The target is an HTH LytTR-type domain-containing protein from Coriobacteriales, possibly a single domain of it.

Target sequence: MMMSTSHLTVQRGSALVRLPLASIIYLESQHHYLVIHTPSGAFRLREKISAYAARLAGEGFTRIHRYYVVNDAWVSRRSAAAVELTTGDQLPVGRRYRL

Starting antibody Fv, numbered sequentially along its heavy (H:) and light (L:) chains: VH: EVQLQESGPSLVKPSQTLSLTCSVTGDSITRGVWNWIRKFPGNKLEYMGYITHIDLAEYNPSLESRISITRDTSKNQYYLQLNSVTTEDTATYFCARPYGTHPMAYWGQGTTLTVSS VL: QAVVTQESALTTSPGETVTLTCRSSTGEGMEELDANWVQEKPDHLFTGLIGGTSNRLPGVPARFSGSLIGDKAALTITGAQTEDEAIYFCALGFNNIAVFGGGTKLTVL

Structure prediction before any mutation:
């Protein structure tokens, strides 16, 4: 859907949820859950981060770790070992994900 | 050490636009997320919306036709505008910001606005 | 559309353990939603307590804890104190906005 390239649609229970891509701060893999971090809170899906990394490829999201995908718009600083977000969060860069 | 202070009129007439200011000290609004919440008479809280460092603003759908949240980074302030108010918009208005995993960890002291003829 | 449900009032005594709950009306499991707790004291003094369901904010006394119990998020006060008399709101994140529960008035007698 061409007009929805600015949104990510996800299944949450029986409902479909549309998230503006700009509101997704980062994705986190946590046990059996994919955690979607947004300004109003985080929520969890029983999904794999690799599937979402692929869907968001080319949309300004960067896989930085086996456990993290970040939205580049929310990055304030990056180094070889870490990404700092504009929220103040600091996320590790995995060895295989360094540029 | 981060402080949020709401300011604006205490009384607005029906059909007018309310305009409130949140002044932030001890942190910069060029980073992160900045929220507006209101509390109605009684115990009901309503999340109104936020603005971010990239000027993404998201609003409660119940307010979307009437609300605007903006910021002025040179003054370290962000603003709430609510158009076409009615007496049902009488509330105490708060600004708030996140910490860690809490989206509304720190709140201002609130400012009470009455909508009355 | 979504309704967040909390007990309207609870009464406890100093030293007792009390648990406040928070549930979504949409039938979504609480494992899928972060619950965020705030405390309101007179007059309009709001402070965050627990974010991300279980993460206590700096400065919040250790007697406050957050968890999941069945289909509900829970705020537990272990060893309640008289200054804990307050209104406690739960917020759940739906889509791009938070939705507050109606608040639980806790009385400590």
């Amino acid at each position: 859907m061409m007009m929805s390239t600015s949104h990510l649609t996800v299944q949450r229970g029986s409902a479909l949820v549309r998230l503006p891509l700009a509101s997704i701060i980062y994705l986190e893999s946590q046990h059996h859950y994919l955690v979607i971090h947004t300004p109003s809170g985080a929520f969890r899906l029983r999904e794999k981060i690799s599937a979402y990394a692929a869907r968001l490829a080319g949309e300004g999201f960067t896989r930085i770790h086996r456990y993290y995908v970040v939205n580049d718009a929310w990055v304030s600083r990056r180094s070889a070992a870490a990404v700092e977000l504009t929220t103040g969060d600091q996320l590790p860069v995995g060895r295989r994900y360094r540029l | 050490e981060v402080q949020l202070q709401e300011s604006g009129p205490s009384l607005v007439k029906p059909s007018q636009t309310l305009s409130l200011t949140c002044s932030v000290t001890g942190d910069s609004i060029t980073r992160g997320v900045w929220n507006w919440i209101r509390k109605f008479p009684g115990n009901k809280l309503e999340y109104m919306g936020y603005i971010t460092h990239i000027d993404l603003a998201e609003y409660n759908p119940s307010l979307e036709s009437r609300i605007s949240i903006t910021r002025d980074t040179s003054k370290n302030q962000y603003y709430l505008q609510l158009n076409s108010v009615t007496t049902e918009d009488t509330a105490t208005y708060f600004c708030a910001r996140p910490y860690g995993t809490h989206p509304m960890a720190y709140w201002g002291q609130g400012t009470t606005l009455t909508v009355s003829s | 559309q979504a309704v967040v449900t909390q007990e309207s009032a609870l009464t406890t005594s100093p030293g007792e353990t009390v648990t406040l709950t928070c549930r979504s009306s949409t039938g979504e499991g609480m494992e899928e939603l972060d619950a965020n707790w705030v405390q309101e004291k007179p007059d309009h003094l709001f402070t965050g307590l627990i974010g991300g369901t279980s993460n206590r904010l700096p400065g919040v006394p250790a007697r406050f804890s957050g968890s999941l119990i069945g289909d509900k998020a829970a705020l537990t006060i272990t060893g309640a104190q008289t200054e804990d008399e307050a209104i406690y709101f739960c917020a759940l994140g739906f889509n791009n906005i938070a939705v507050f529960g109606g608040g639980t008035k806790l009385t400590v007698l």

All structures and outcomes here were computed, with each predicted complex judged at its interface, and nothing was measured.

## Design 1: H:L56→F

The binder was altered by H:L56→F in CDR-H2. Its predicted grip on the target was thereby tightened. Leucine had packed against the target's helical residues A22 and S23; phenylalanine kept both and also reached P20. Aromatic rings stack well on proline, which may have outweighed the loss of a hydrogen bond from H:H53 to T86 and of L:L33 packing on R12. This design became the incumbent, the best so far and the base for further changes.

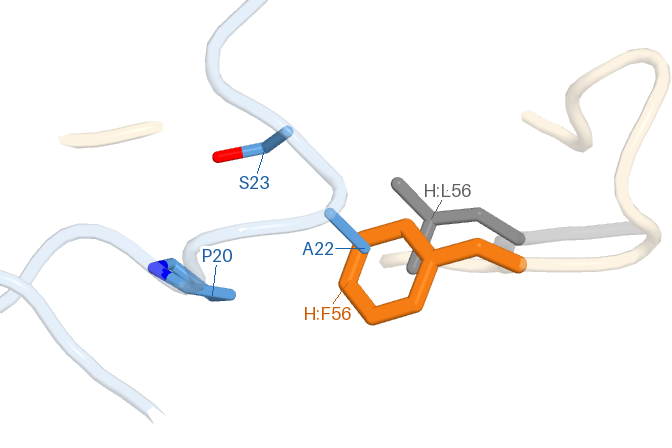
H:L56→F beside P20, A22 and S23, with the old side chain gray, the new one orange and target residues blue. Here and below, any dashes link polar atoms that lie close in one sampled model; the description keeps to bonds found in a majority of the models.

## Design 2: H:Y50→M and L:G93→L

The variant with H:Y50→M and L:G93→L behaved as a severely compromised binder in the prediction. In CDR-H2, methionine rested on P39 as tyrosine had. In CDR-L3, glycine had only grazed R12, whereas leucine made a backbone hydrogen bond to it and packed along S40 to F43. The added contacts do not explain the result, and neither change can be blamed individually.

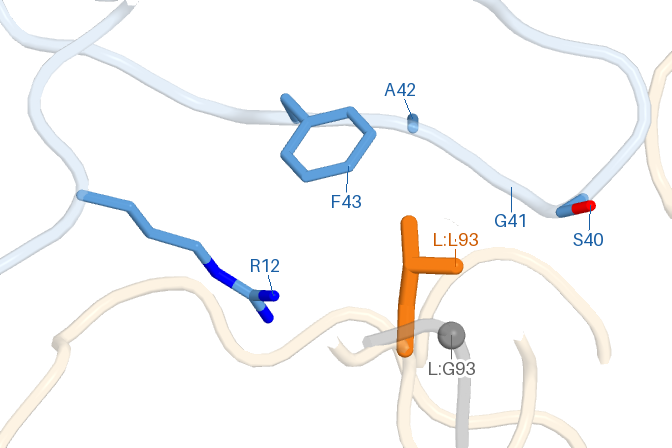
L:G93→L with target residues R12 and S40 to F43.

## Design 3: H:Y50→L and L:I97→H

With H:Y50→L and L:I97→H, predicted binding came out far weaker than for the incumbent. Leucine still touched P39, and the CDR-L3 histidine made a backbone hydrogen bond to S40, which isoleucine had only brushed. An aliphatic side chain may be a poor substitute for a ring against P39, although the histidine could also have been responsible.

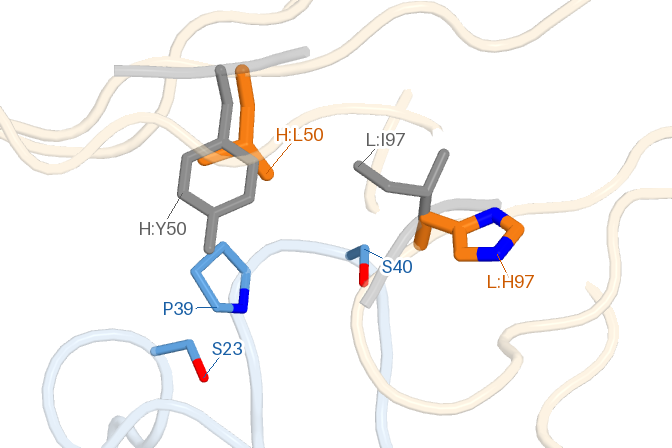
H:Y50→L and L:I97→H with target residues S23, P39 and S40.

## Design 4: H:Y50→R and L:E31→D

Together, H:Y50→R and L:E31→D sharply weakened predicted affinity. Tyrosine had packed on P39, and the CDR-L1 glutamate had lightly touched Y33 and R44. The variant could not be placed reliably on the target, so its contacts are unknown. A charge against the nonpolar P39 is a plausible but unproven cause.

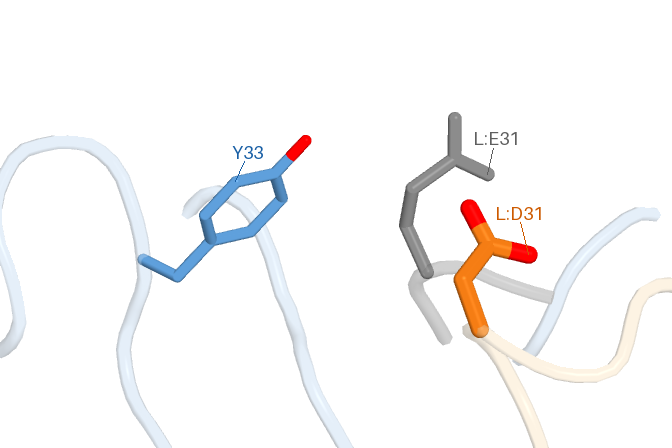
L:E31→D near the target's Y33.

## Design 5: H:G32→R and L:L33→R

The likely effect of H:G32→R with L:L33→R was that binding got neither stronger nor weaker. In CDR-H1, glycine had skimmed W74 and T86; arginine formed a backbone-to-backbone hydrogen bond with T86 and bonded to the backbone of T87. In CDR-L1, however, a lightly touching leucine gave way to a positive charge near R12. Attraction and repulsion may have cancelled, and neither change was kept.

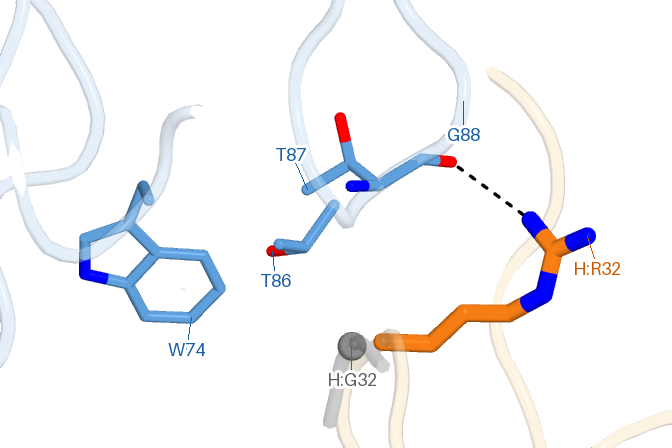
H:G32→R with target residues W74, T86, T87 and G88.

## Design 6: L:G93→D

The binder was altered by L:G93→D alone, and its modelled grip loosened greatly. Glycine had made only faint contact with R12, and the aspartate variant yielded no trustworthy pose. A nearby target arginine thus did not guarantee that an acid would help. The carboxylate may have been forced against the S40 to F43 stretch, shedding water without finding a partner.

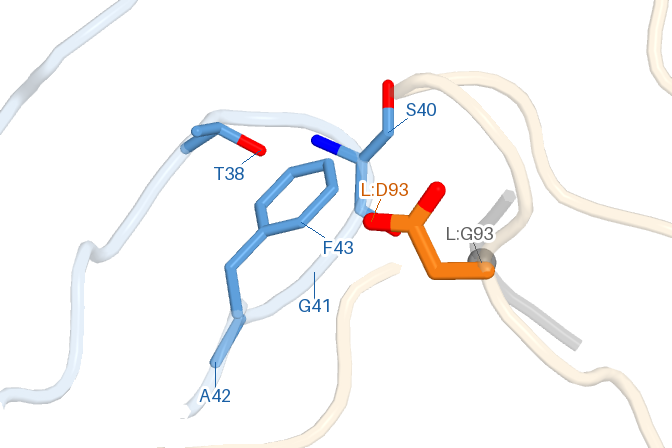
L:G93→D with target residues T38 and S40 to F43.

## Design 7: L:D34→P

Variant L:D34→P was modelled as a much poorer binder. This CDR-L1 aspartate had packed on G41 and A42, hydrogen-bonded to the A42 backbone and formed a salt bridge with R44. Proline merely packed on R44. Having neither a charge nor a backbone NH, it could not replace those polar interactions, which probably explains the drop.

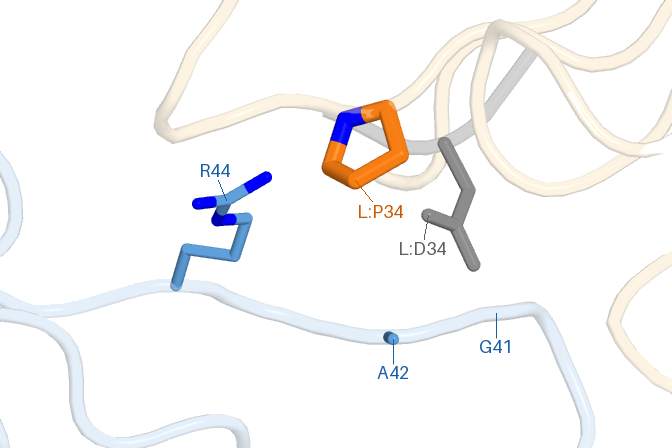
L:D34→P with target residues G41, A42 and R44.

## Design 8: H:T52→Y and H:T101→E

With H:T52→Y and H:T101→E, computed binding came out far below the incumbent's. H:T52 in CDR-H2 had packed on W74, while H:T101 in CDR-H3 had lightly touched I25, Y26, H37, T38, T87 and D89. No dependable pose emerged. Tyrosine may have crowded W74, or glutamate may have suited its enclosed site near the acidic D89 poorly.

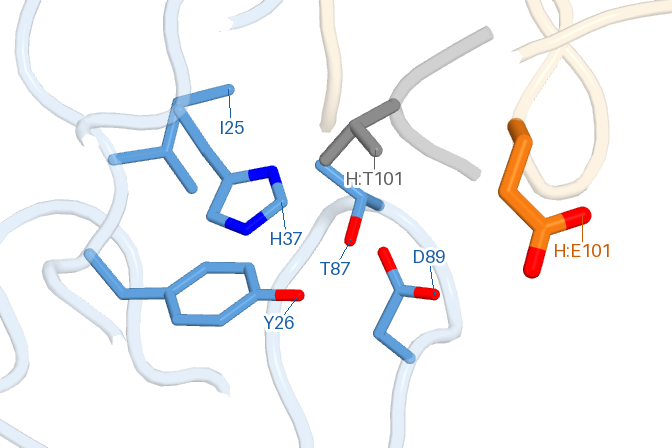
H:T101→E laid onto the earlier design's pose, with target residues I25, Y26, H37, T87 and D89.

## Design 9: L:L33→I

L:L33→I left predicted affinity essentially as it was. Leucine had grazed R12 and R44, and isoleucine grazed only R44. Exchanging similar hydrophobic side chains at so light a contact apparently mattered little, even though L:N96 gained packing and a hydrogen bond with T38. The incumbent stayed.

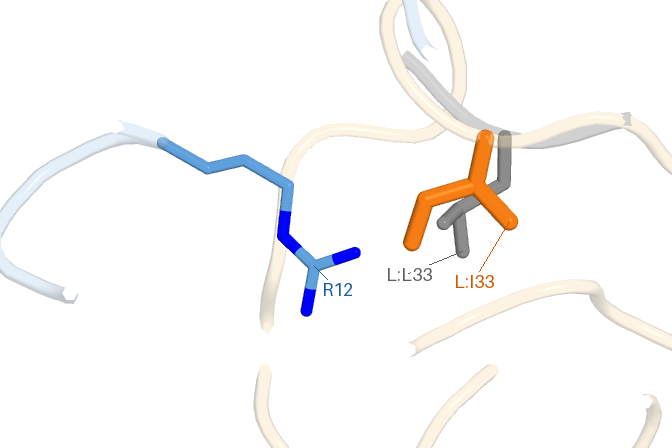
L:L33→I near the target's R12.

## Design 10: L:E31→R

The likely effect of L:E31→R was little or no shift in binding. Arginine, like glutamate, made only glancing contact with Y33 and R44. Tolerance of a charge reversal suggests that this side chain was largely exposed to solvent. The change was set aside.

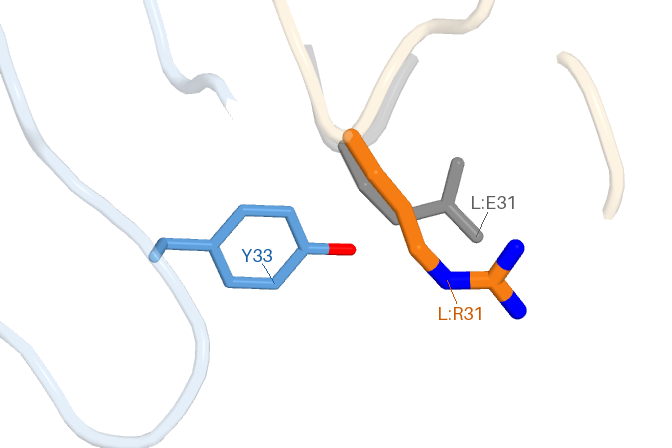
L:E31→R near the target's Y33.

## Design 11: L:D34→S and L:I97→V

The binder was altered by L:D34→S and L:I97→V, which loosened its predicted grip. Serine preserved packing and hydrogen bonding with A42 but lost the R44 salt bridge and the packing on G41. Valine, like isoleucine, scarcely touched S40. Its contribution was not isolated, but the missing salt bridge is the likelier cause. Retaining the A42 bonding may explain why the loss was smaller than with proline.

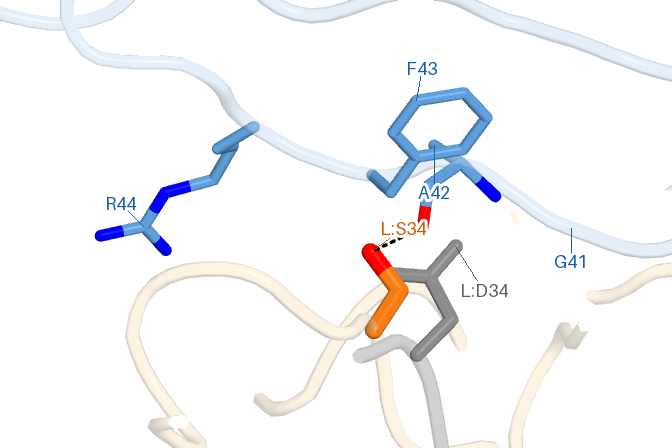
L:D34→S with target residues G41 to R44.

## Design 12: H:G100→I

Variant H:G100→I behaved as a weaker binder in the model. The CDR-H3 glycine had lain at the edge of T87 and D89, and isoleucine found no consistent target contact. A hydrophobic, β-branched residue may have strained the loop while burying nothing in return.

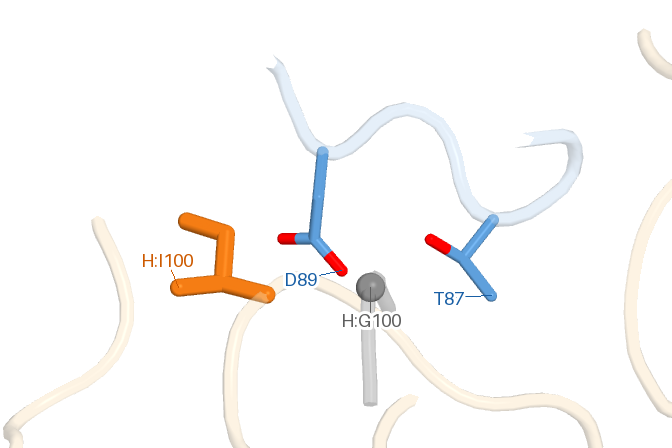
H:G100→I with target residues T87 and D89.

## Design 13: L:E32→L and L:L33→I

With L:E32→L and L:L33→I, predicted binding came out stronger than for the incumbent. Glutamate had only brushed R12 and A42 to R44. The new leucine packed on Y33 and formed a backbone-to-backbone hydrogen bond with R44, while L:D34 gained a similar bond with A42. Position L:33 remained a light contact.

Since L:L33→I alone had been neutral, the gain probably came from L:E32→L, whose nonpolar contact with Y33 may have settled CDR-L1 against the target strand. Both changes entered the new incumbent.

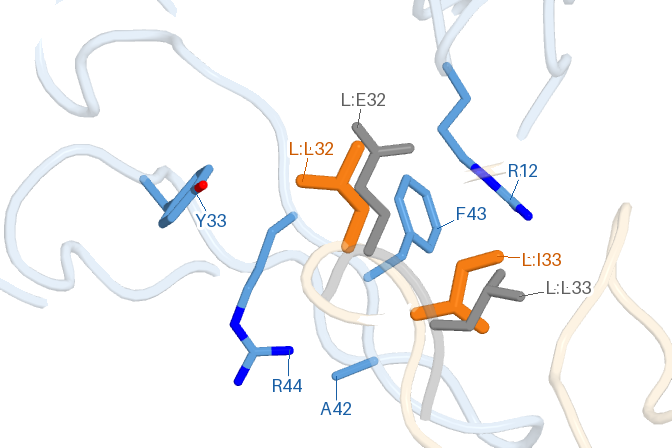
L:E32→L and L:L33→I with target residues R12, Y33, A42, F43 and R44.

## Design 14: H:G100→E

H:G100→E left computed affinity about the same and was not adopted. Glycine had grazed T87 and D89; glutamate grazed only D89, and neighbouring H:T101 lost its backbone hydrogen bond to that residue. The contacts do not explain this tolerance, but it suggests that isoleucine's earlier cost arose from branching or hydrophobicity rather than size alone.

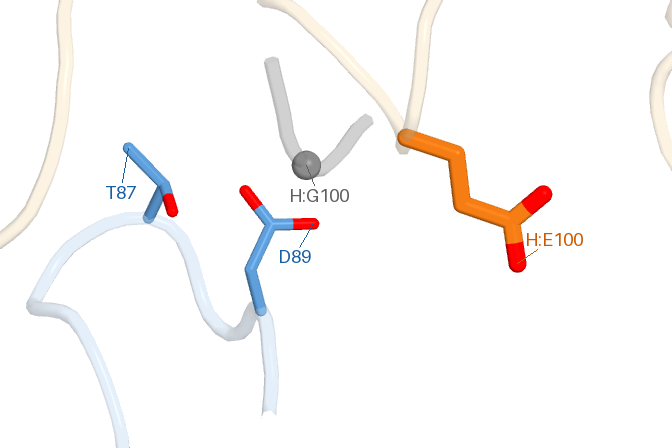
H:G100→E with target residues T87 and D89.

## Design 15: H:Y50→S and H:I54→P

The likely effect of H:Y50→S with H:I54→P was that binding got much weaker. Tyrosine had covered P39, and isoleucine had lightly touched A22 and A73. The variant's position on the target was too uncertain to assign contacts. Serine may have left a cavity at P39, and proline may have distorted CDR-H2.

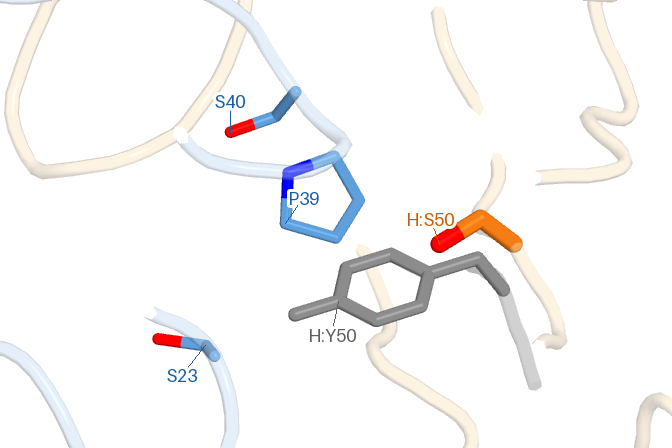
H:Y50→S with target residues S23, P39 and S40.

## Design 16: L:E31→R and L:G93→P

The binder was altered by L:E31→R and L:G93→P, and its predicted grip tightened. Position L:31 still only skimmed Y33 and R44. Proline kept the backbone hydrogen bond to R12 that glycine made in this incumbent, and added packing on G41. Meanwhile L:E28 and L:F94 gained packing on R12, and L:N96 bonded to the R18 backbone.

L:E31→R had been neutral on an earlier incumbent, so proline is the more probable source of the gain. Its compact, nonpolar ring may have stiffened CDR-L3 and fitted where the larger leucine and charged aspartate did not. Both changes were carried forward.

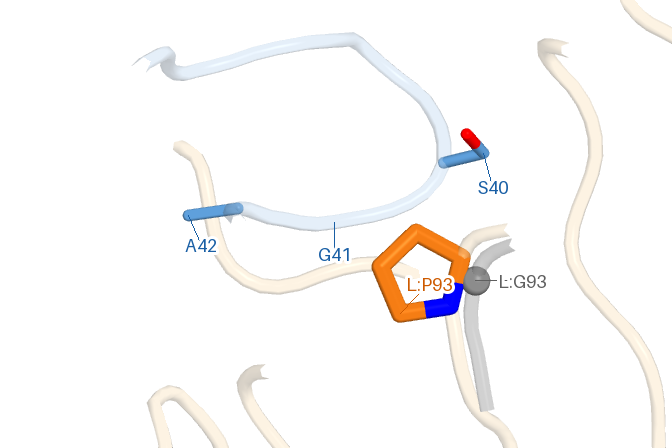
L:G93→P with target residues S40, G41 and A42.

## Design 17: L:N55→F and L:N96→L

The variant with L:N55→F and L:N96→L behaved, in the prediction, as a binder equivalent to the incumbent. Neither residue at L:55, in CDR-L2, touched the target consistently. At L:96, leucine exchanged asparagine's bond to the R18 backbone for packing on L19 and P20 and a backbone hydrogen bond to S40, while L:F94 lost its packing on R12. These trades appeared to balance, and the incumbent stayed.

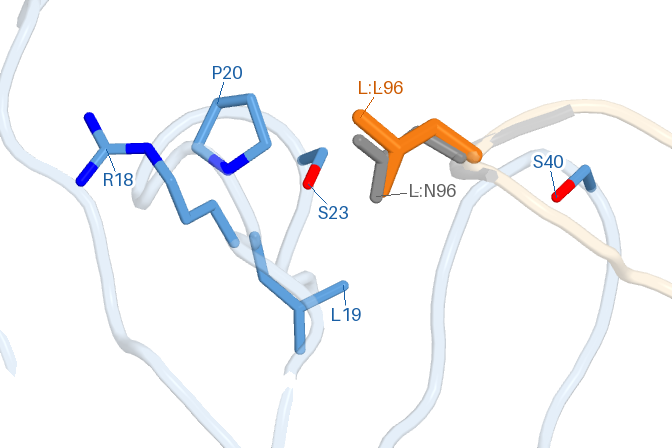
L:N96→L with target residues R18, L19, P20, S23 and S40.

## The resulting binder and its target

Design 16 was the best overall, carrying H:L56→F, L:E31→R, L:E32→L, L:L33→I and L:G93→P. Its interface was confidently modelled, and it was predicted to bind far better than the starting antibody.

Final sequence: VH: EVQLQESGPSLVKPSQTLSLTCSVTGDSITRGVWNWIRKFPGNKLEYMGYITHIDFAEYNPSLESRISITRDTSKNQYYLQLNSVTTEDTATYFCARPYGTHPMAYWGQGTTLTVSS VL: QAVVTQESALTTSPGETVTLTCRSSTGEGMRLIDANWVQEKPDHLFTGLIGGTSNRLPGVPARFSGSLIGDKAALTITGAQTEDEAIYFCALPFNNIAVFGGGTKLTVL

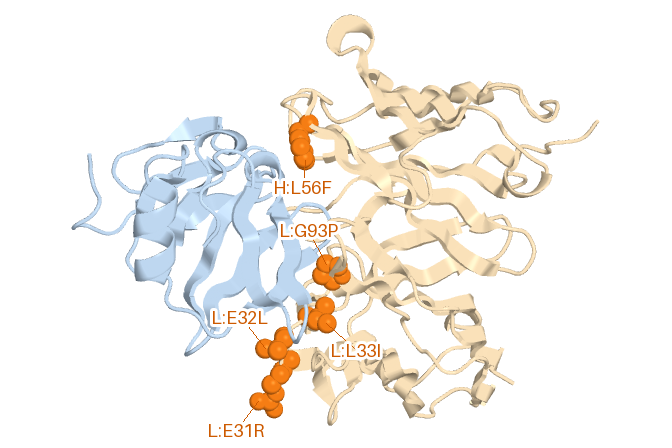
The whole final complex, with the target pale blue, the binder pale orange and side chains that differ from the start as orange spheres.

On the heavy chain, the predictions favored aromatic rings against the target's prolines: H:F56 at P20 and H:Y50 at P39. Every design replacing H:Y50 fared far worse, though each carried a second change. H:V33, H:T52 and H:H53 surrounded W74, and H:T101 met T87 and D89; these were retained, but none was tested alone.

On the light chain, the predictions favored an acid at L:34 to pair with R44, a hydrophobic residue at L:32 against Y33, and backbone hydrogen bonds to the A42 to R44 strand. Proline suited L:93 beside G41, while L:E28 supplied a salt bridge to R12 and L:F94 packed against that arginine. Positions L:31, L:33 and L:96 appeared more permissive.

The predictions argued against removing the L:34 carboxylate, placing aspartate at L:93 and putting isoleucine at H:100. Less certainly, they also discouraged giving up the H:50 ring, adding bulk at H:52 or L:93, and introducing an acid at H:101.